Nanobody substitutions at the surface of a MarR family regulator

A glutamate sits near the end of a helix in this target, a MarR family transcriptional regulator from Alphaproteobacteria. Around it lie a short loop and neighboring helices rich in alanine and leucine. The binder is a nanobody of 113 residues. All structures and outcomes here are computed predictions, untested by experiment.

The target sequence is MSFDLDRFLPYRLSVAAARLSRRFAALYEAEAGLSTPEWRVLAHLAHSGAVSVRDITARVHLDKSMVSRAASRLQEAGLVRKSGNAADRRLVALELTPAGRALMARLGRIAEAFQADLLAELGPEAEALDRALAKIDQRENRD

The starting nanobody is QVQLQESGGGLVQAGGSLRLSCAASGNTRSFPLMGWYRQAPGKEREFVAAITRLGSTIYADSVKGRFTISRDNAKNTVYLQMNSLKPEDTAVYYCASILGGYWGQGTQVTVSS

Predicted structure:
Amino acid sequence: MSFDLDRFLPYRLSVAAARLSRRFAALYEAEAGLSTPEWRVLAHLAHSGAVSVRDITARVHLDKSMVSRAASRLQEAGLVRKSGNAADRRLVALELTPAGRALMARLGRIAEAFQADLLAELGPEAEALDRALAKIDQRENRD
Amino acid sequence: QVQLQESGGGLVQAGGSLRLSCAASGNTRSFPLMGWYRQAPGKEREFVAAITRLGSTIYADSVKGRFTISRDNAKNTVYLQMNSLKPEDTAVYYCASILGGYWGQGTQVTVSS
Repeated sequence: MSFDLDRFLPYRLSVAAARLSRRFAALYEAEAGLSTPEWRVLAHLAHSGAVSVRDITARVHLDKSMVSRAASRLQEAGLVRKSGNAADRRLVALELTPAGRALMARLGRIAEAFQADLLAELGPEAEALDRALAKIDQRENRD
Repeated sequence: QVQLQESGGGLVQAGGSLRLSCAASGNTRSFPLMGWYRQAPGKEREFVAAITRLGSTIYADSVKGRFTISRDNAKNTVYLQMNSLKPEDTAVYYCASILGGYWGQGTQVTVSS
């Protein structure tokens, strides 16, 4: 009996996701010099609005220290700001500044083009893949 | 160490034009995102324009169509061409290496009505 790691779906999905992430990272690194943690923080804030560091950490699959360092660099750059009660850090949230929103509008168009190219590469299989991922998500939500 | 030096500010009548320059010195070969911010008296500093390493430009809505940001990478210089100036454009303008953490001292732009 042999276990075939290359056919083990959780492993295959993880590798495929990492490869796609590296392809896209080359684009935002070239465009704006963003690191992956910085991109993920910006993208999440663009999607969700003002949220806490804890909420970002849960969503972007990075540890808290990586999120905190990225947020600090983005804040120093004027792309992100802290908001909320300075005396109670549980109430501190992060949000995009006007500069951050403008940058994310540009990067969003790059992300949309990347997505369109990826779907074209997958061709007829793209819809089936979407359905398969949706099933995985539905099962996790029931548990 | 990086230093940013703004120039080109001044007094101009409404409808006029100014060109701001930002010369970067030091280890500047990879300033991927450069930009301009402004701060009027009693207001928070606000984003004006940015330019990416590859030359893509980003503008605040209030200046779109009137201001043009550009860069000359050989001279390590970023420019802001400001046309059709309005009194509400009066502010101190700051050049920044966005994500690099460097700011200039600022240059005053005053637009009289």

Numbering runs sequentially along each chain, with no antibody scheme. At the start, the binder's CDR2 loop hydrogen bonds to that glutamate, the target's Glu31, while CDR1 lies against the target's Ala32 and Gly33 and CDR3 meets a leucine-rich patch. Every substitution is made in the binder, on the current lead, meaning the best design so far.

In round 1, does leucine 99 to asparagine make the binder bind better? This CDR3 leucine rests against the target's Leu34, Leu74, Ala77 and Leu79. No, predicted binding is worse, and the starting design remains the lead. The variant cannot be placed reliably on the target, perhaps because a polar amide is a poor partner for these hydrocarbon side chains.

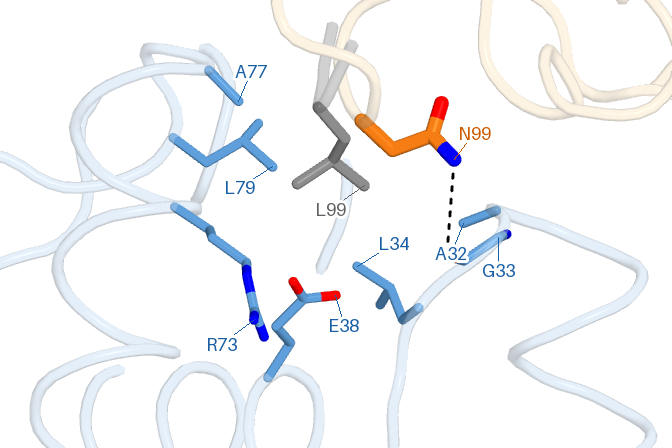
Leucine 99 to asparagine near the target's Leu34, Ala77 and Leu79, with the old side chain gray, the new one orange and target residues blue. Only one of the repeated predictions is pictured each time, with dashes for its possible hydrogen bonds; a bond that most other predictions lack is treated as absent in the text.

What do leucine 33 to phenylalanine and glycine 100 to arginine do to affinity in round 2? Leu33, in CDR1, grazes the target's Ala32 and Leu103, and Gly100, in CDR3, has no consistent partner. They raise predicted affinity, and both enter the current lead. Phe33 now packs against those two residues, while Arg100 only brushes the target's Gly33. The binder's Arg53 gains hydrogen bonds to the target backbone at Ala30 and Glu31, and Ile58 reaches the target's Ala99. Meanwhile, the binder's Ser56 loses its bond to Glu31 and Leu99 leaves the target's Leu79. The larger ring may fill a gap, but the two substitutions cannot be credited separately.

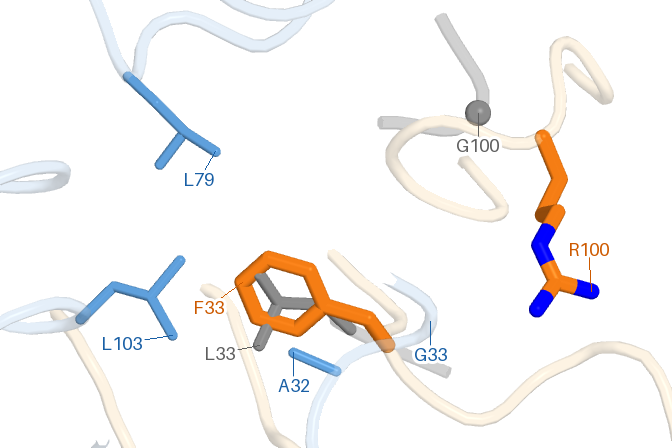
Leucine 33 to phenylalanine and glycine 100 to arginine, with the target's Ala32, Gly33 and Leu103.

Does binding go up, down or nowhere in round 3, with leucine 54 to glycine and leucine 99 to tryptophan? Leu54, in CDR2, leans on the target's Glu31, and Leu99 now meets the target's Leu34, Glu38, Arg73, Leu74 and Ala77. Predicted binding goes sharply down, so the lead stands. No dependable complex emerges. Glycine removes a packing surface and tryptophan may crowd its site, and either could be responsible.

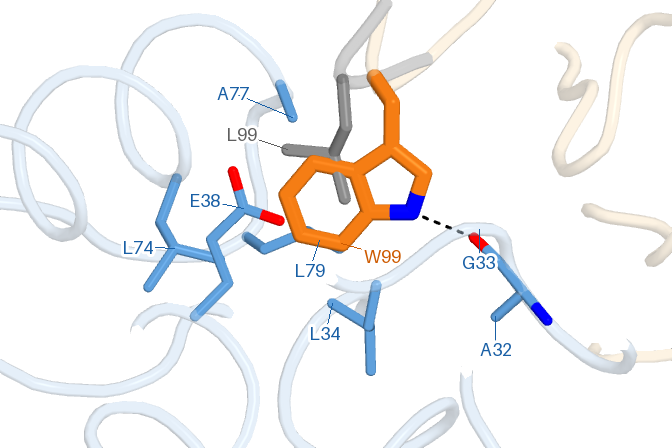
Leucine 99 to tryptophan beside the target's Leu34, Glu38, Leu74 and Ala77.

Should the round 4 pair, proline 32 to phenylalanine and phenylalanine 33 to asparagine, go into affinity maturation? Both CDR1 residues touch the target's Ala32, and Phe33 also reaches the target's Leu103. No, the pair is predicted to undermine binding badly and is dropped. The binding position becomes uncertain. Losing proline may loosen the loop, while asparagine puts a polar group where a ring met nonpolar surface.

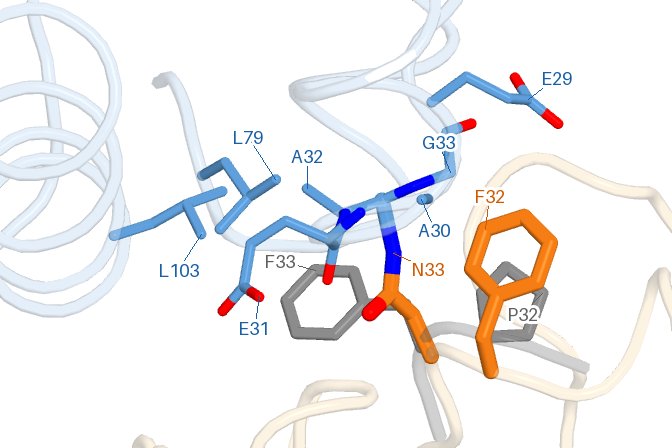
Proline 32 to phenylalanine and phenylalanine 33 to asparagine, near the target's Ala32, Gly33 and Leu103.

Does leucine 99 to valine strengthen the binder's hold in round 5? The leucine still spans the target's Leu34, Glu38, Arg73, Leu74 and Ala77. No, the modelled hold gets much weaker, and leucine stays. The variant finds no trustworthy placement. Valine is nonpolar but shorter, so it may lack reach that this lead depends on.

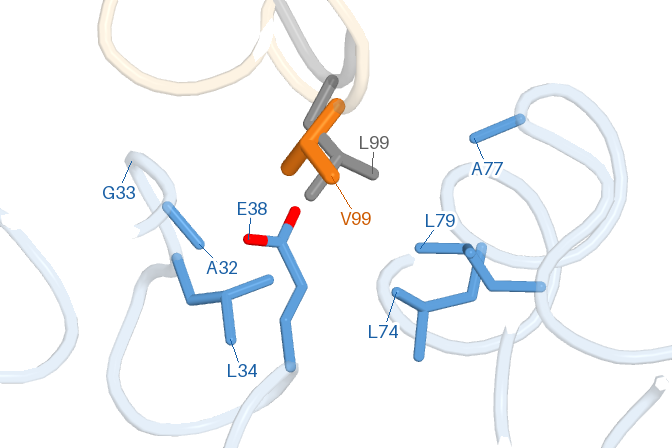
Leucine 99 to valine among the target's Leu34, Glu38, Leu74 and Ala77.

Would threonine 52 to glycine and arginine 100 to lysine help or hurt in round 6? Thr52, in CDR2, hydrogen bonds to and packs against the target's Glu31, whereas Arg100 skims the target's Gly33. They are predicted to hurt a great deal, and neither is kept. The complex is too uncertain to read contacts from. Lysine preserves the positive charge while glycine removes a bonding hydroxyl, which casts suspicion on position 52 without clearing position 100.

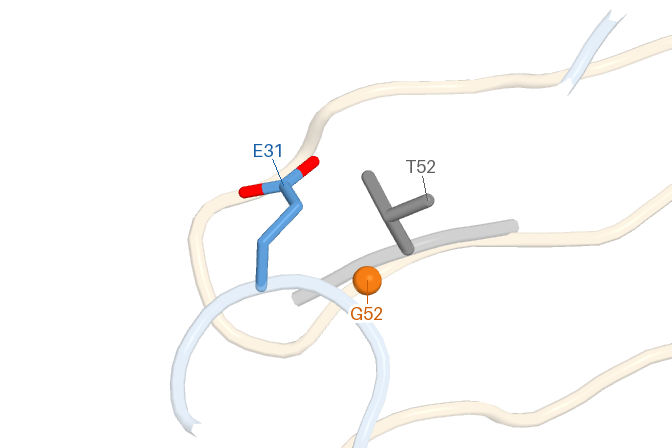
Threonine 52 to glycine next to the target's Glu31.

In round 7, do proline 32 to leucine and leucine 99 to asparagine improve binding? Pro32 sits on the target's Ala32, and Leu99 on the patch around the target's Leu74. No, computed binding is far worse, and the lead is unchanged. There is no credible bound arrangement. Asparagine already fared poorly alone in round 1, so the proline's share of the loss is unknown.

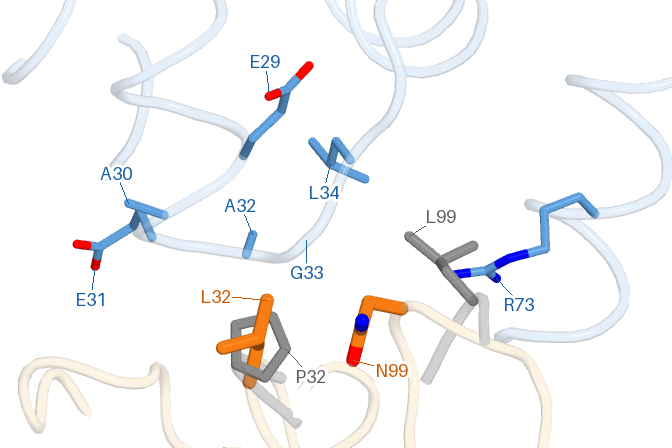
Leucine 99 to asparagine and proline 32 to leucine, with the target's Ala32, Gly33, Leu34 and Arg73.

What does arginine 100 to glutamine do to affinity in round 8? The arginine has only its faint contact with the target's Gly33. The substitution lowers predicted affinity, so arginine stays. The binder no longer settles convincingly on the target. So light a contact does not explain this, although losing a positive charge near the target's glutamates might contribute.

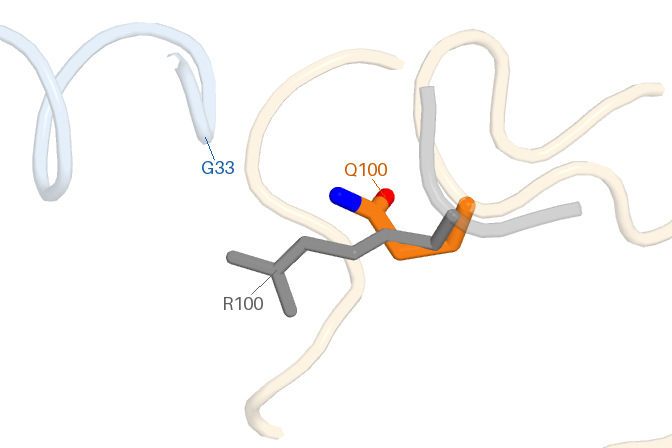
Arginine 100 to glutamine beside the target's Gly33.

Is binding up, down or flat in round 9, after isoleucine 58 to valine and leucine 99 to isoleucine? Ile58, in CDR2, lies along the target's Ala99, Ala102 and Leu103, and the binder's Leu99 holds its patch around the target's Leu74. It is predicted to be far down, and the pair is set aside. No reliable placement results. Both substitutions preserve nonpolar character, so length or branching may matter at one or both positions.

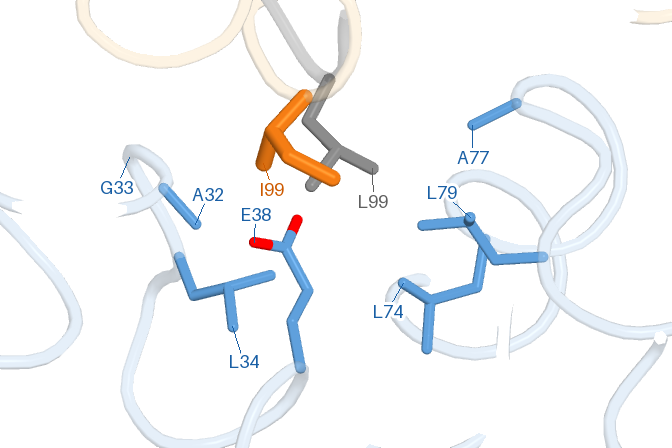
Leucine 99 to isoleucine near the target's Leu34, Leu74 and Ala77.

Do phenylalanine 33 to isoleucine and serine 56 to phenylalanine, in round 10, merit a place in affinity maturation? Phe33 touches the target's Ala32 and Leu103, and Ser56, in CDR2, hydrogen bonds to and rests against the target's Arg106. No, together they appear to weaken predicted binding, and the lead holds. Ile33 keeps Ala32 but misses Leu103, and Phe56 lies on Arg106 without the hydrogen bond. The binder's Arg100 gains a bond to the target's Gly33 backbone, while Arg53 loses its bond to the target's Ala30. This round alone cannot say which substitution is costly.

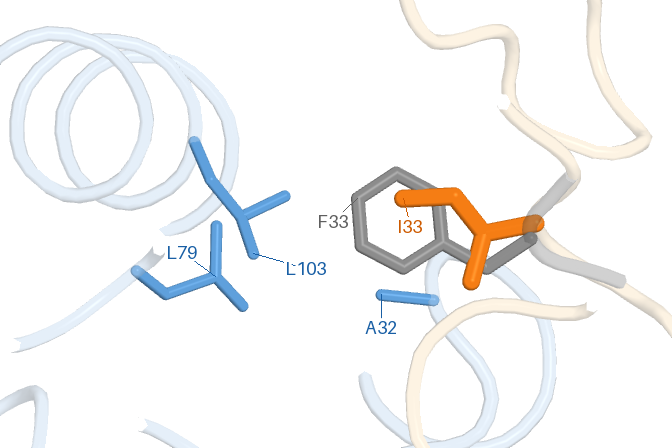
Phenylalanine 33 to isoleucine, with the target's Ala32, Leu79 and Leu103.

Does arginine 100 to tyrosine tighten the grip in round 11? The arginine, as before, just brushes the target's Gly33. No, the predicted grip is much weaker, and tyrosine is discarded. The model cannot settle on a complex. Like glutamine, tyrosine lacks the positive charge, but the contacts offer no clear explanation.

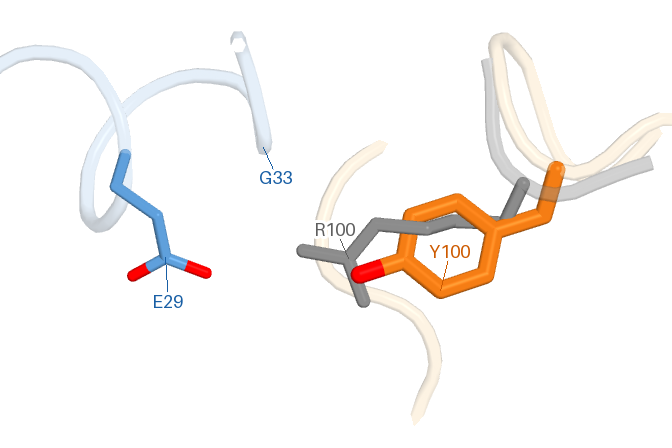
Arginine 100 to tyrosine near the target's Glu29 and Gly33.

Would serine 56 to phenylalanine by itself help or hurt in round 12? The serine's partner is the target's Arg106, through both packing and a hydrogen bond. It is predicted to help greatly and joins the current lead. The ring packs against the target's Ala102 as well as Arg106. An aromatic face suits both alanine's methyl group and arginine's long side chain, which probably outweighs the lost bond. Since round 10 used the same lead, its loss now points to isoleucine at position 33.

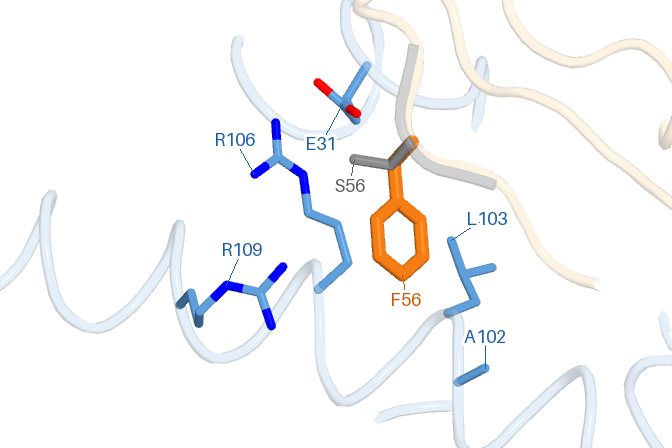
Serine 56 to phenylalanine by the target's Ala102, Leu103 and Arg106.

In round 13, does leucine 99 to valine make this new lead bind better? Here the leucine contacts the target's Glu38, Arg73, Leu74 and Ala77. No, predicted binding stays about the same, and leucine is retained. Val99 packs only against Glu38. The same substitution was very costly in round 5, and the two leads differ only at position 56, so Phe56 may anchor the binder well enough to tolerate a shorter side chain here.

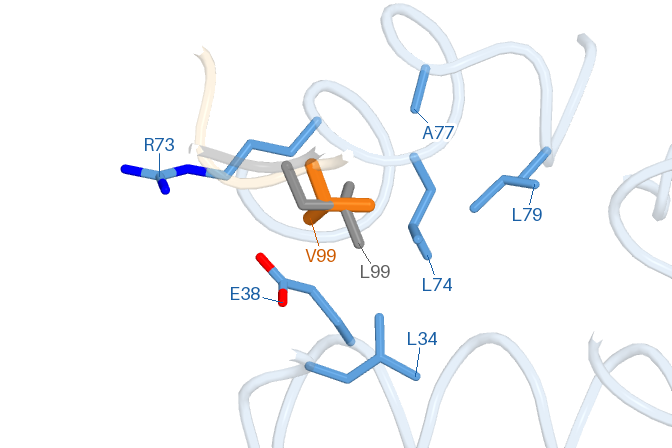
Leucine 99 to valine, with the target's Glu38, Arg73, Leu74 and Ala77.

What does threonine 52 to glycine alone do to affinity in round 14? The threonine still bonds to and packs against the target's Glu31. Modelled affinity falls, so threonine stays. Gly52 hardly reaches Glu31, the binder's Arg53 loses its bonds to the target backbone at Ala30 and Glu31, and Pro32 slips off the target's Ala32. Phe56 gains contact with the target's Leu103 and Arg100 forms a salt bridge with the target's Glu29, but these do not compensate. Thr52 probably keeps the surrounding contacts aligned.

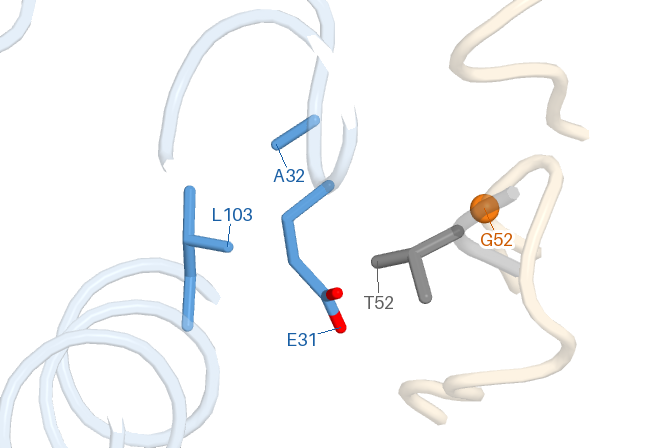
Threonine 52 to glycine near the target's Glu31, Ala32 and Leu103.

Which way does binding move in round 15, with leucine 54 to phenylalanine? The leucine packs against the target's Glu31. Predicted binding moves up, and the substitution becomes part of the current lead. Phe54 keeps Glu31 and adds the target's Ala30. The broader ring likely covers more of this helix end, including the nonpolar stem of the glutamate.

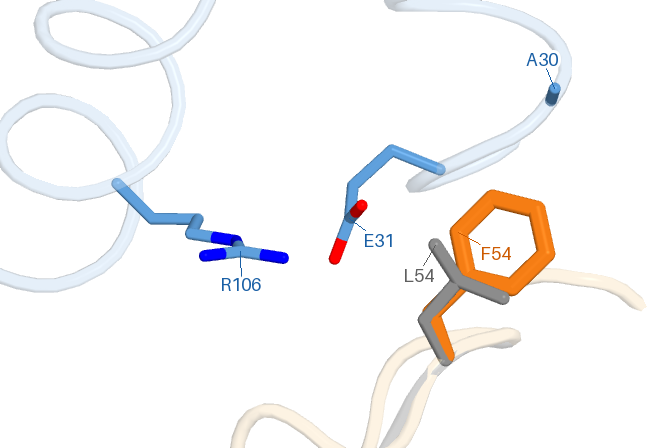
Leucine 54 to phenylalanine beside the target's Ala30, Glu31 and Arg106.

Should proline 32 to leucine and leucine 99 to glycine advance to affinity maturation from round 16? Pro32 covers the target's Ala32 and Gly33, and Leu99 meets the target's Glu38, Arg73, Leu74 and Ala77. No, they are expected to erode binding severely, and the lead stands. Leu32 keeps only Gly33, Gly99 merely grazes Glu38, Arg73 and Ala77, and the binder's Arg53 loses its bond to the target's Ala30. Thinner packing in both loops is a plausible cause, though their shares cannot be separated.

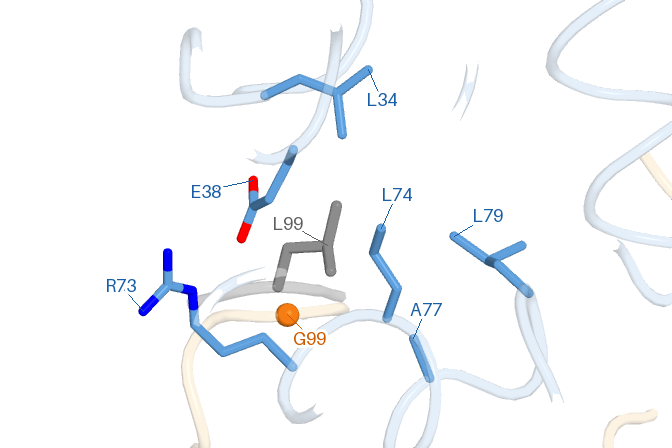
Leucine 99 to glycine, with the target's Glu38, Arg73, Leu74 and Ala77.

Do phenylalanine 56 to asparagine and leucine 99 to threonine strengthen the hold in round 17? Phe56 lies on the target's Ala102 and Arg106, and Leu99 on the target's Glu38, Arg73, Leu74 and Ala77. No, the computed hold is far weaker, and neither is adopted. Asn56 hydrogen bonds to the target's Glu31 and still touches Arg106, but loses Ala102. Thr99 shifts onto the target's Ala32, Gly33 and Leu34, bonding to the Ala32 backbone. The new hydrogen bonds apparently cannot replace the lost nonpolar packing.

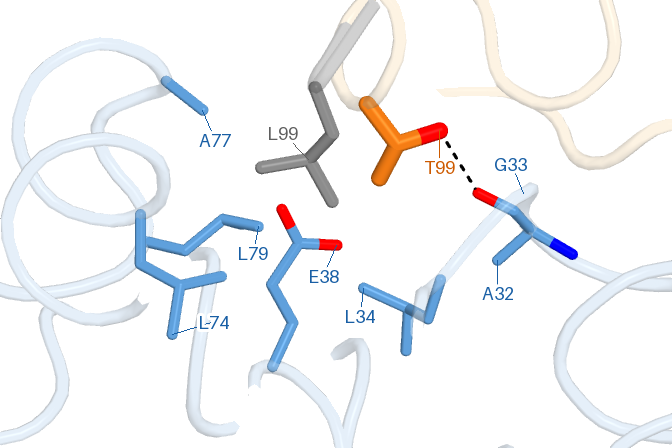
Leucine 99 to threonine near the target's Ala32, Gly33, Leu34 and Leu74.

The best design overall is the round 15 lead, with phenylalanine at positions 33, 54 and 56 and arginine at 100. It is predicted to bind far better than the starting nanobody, with a confidently modelled interface.

Its sequence is QVQLQESGGGLVQAGGSLRLSCAASGNTRSFPFMGWYRQAPGKEREFVAAITRFGFTIYADSVKGRFTISRDNAKNTVYLQMNSLKPEDTAVYYCASILRGYWGQGTQVTVSS

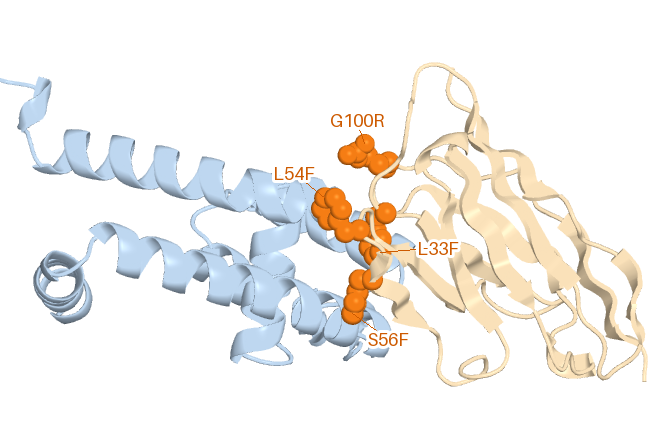
The whole final complex, with the target pale blue, the binder pale orange and side chains that differ from the start as orange spheres.

For this target, the predictions favor aromatic packing around a small set of hydrogen bonds. In CDR2, they favor Thr52 bonding to the target's Glu31, Arg53 engaging the nearby backbone, and phenylalanines at 54 and 56, the first over the target's Ala30 and Glu31 and the second over its Ala102 and Arg106. Position 56 gives the largest predicted gain from a single substitution. In CDR1, Phe33 is preferred to isoleucine, probably because it reaches the target's Leu103.

In CDR3, leucine is the safest choice at 99, facing the target's Leu74 and Ala77, with valine tolerated only once Phe56 is present. Arg100 is worth keeping despite its slight contact. The binder's Pro32 and Ile58 also pack at the interface, though neither was varied alone. Framework residues Tyr37, Phe47 and Trp103, never varied, meet the target's Ala77, Ala99 and Glu76 respectively.

The predictions argue against glycine at 52, glutamine or tyrosine at 100, and trading the nonpolar side chains at 33, 56 and 99 for small polar ones, even where those offer a new hydrogen bond.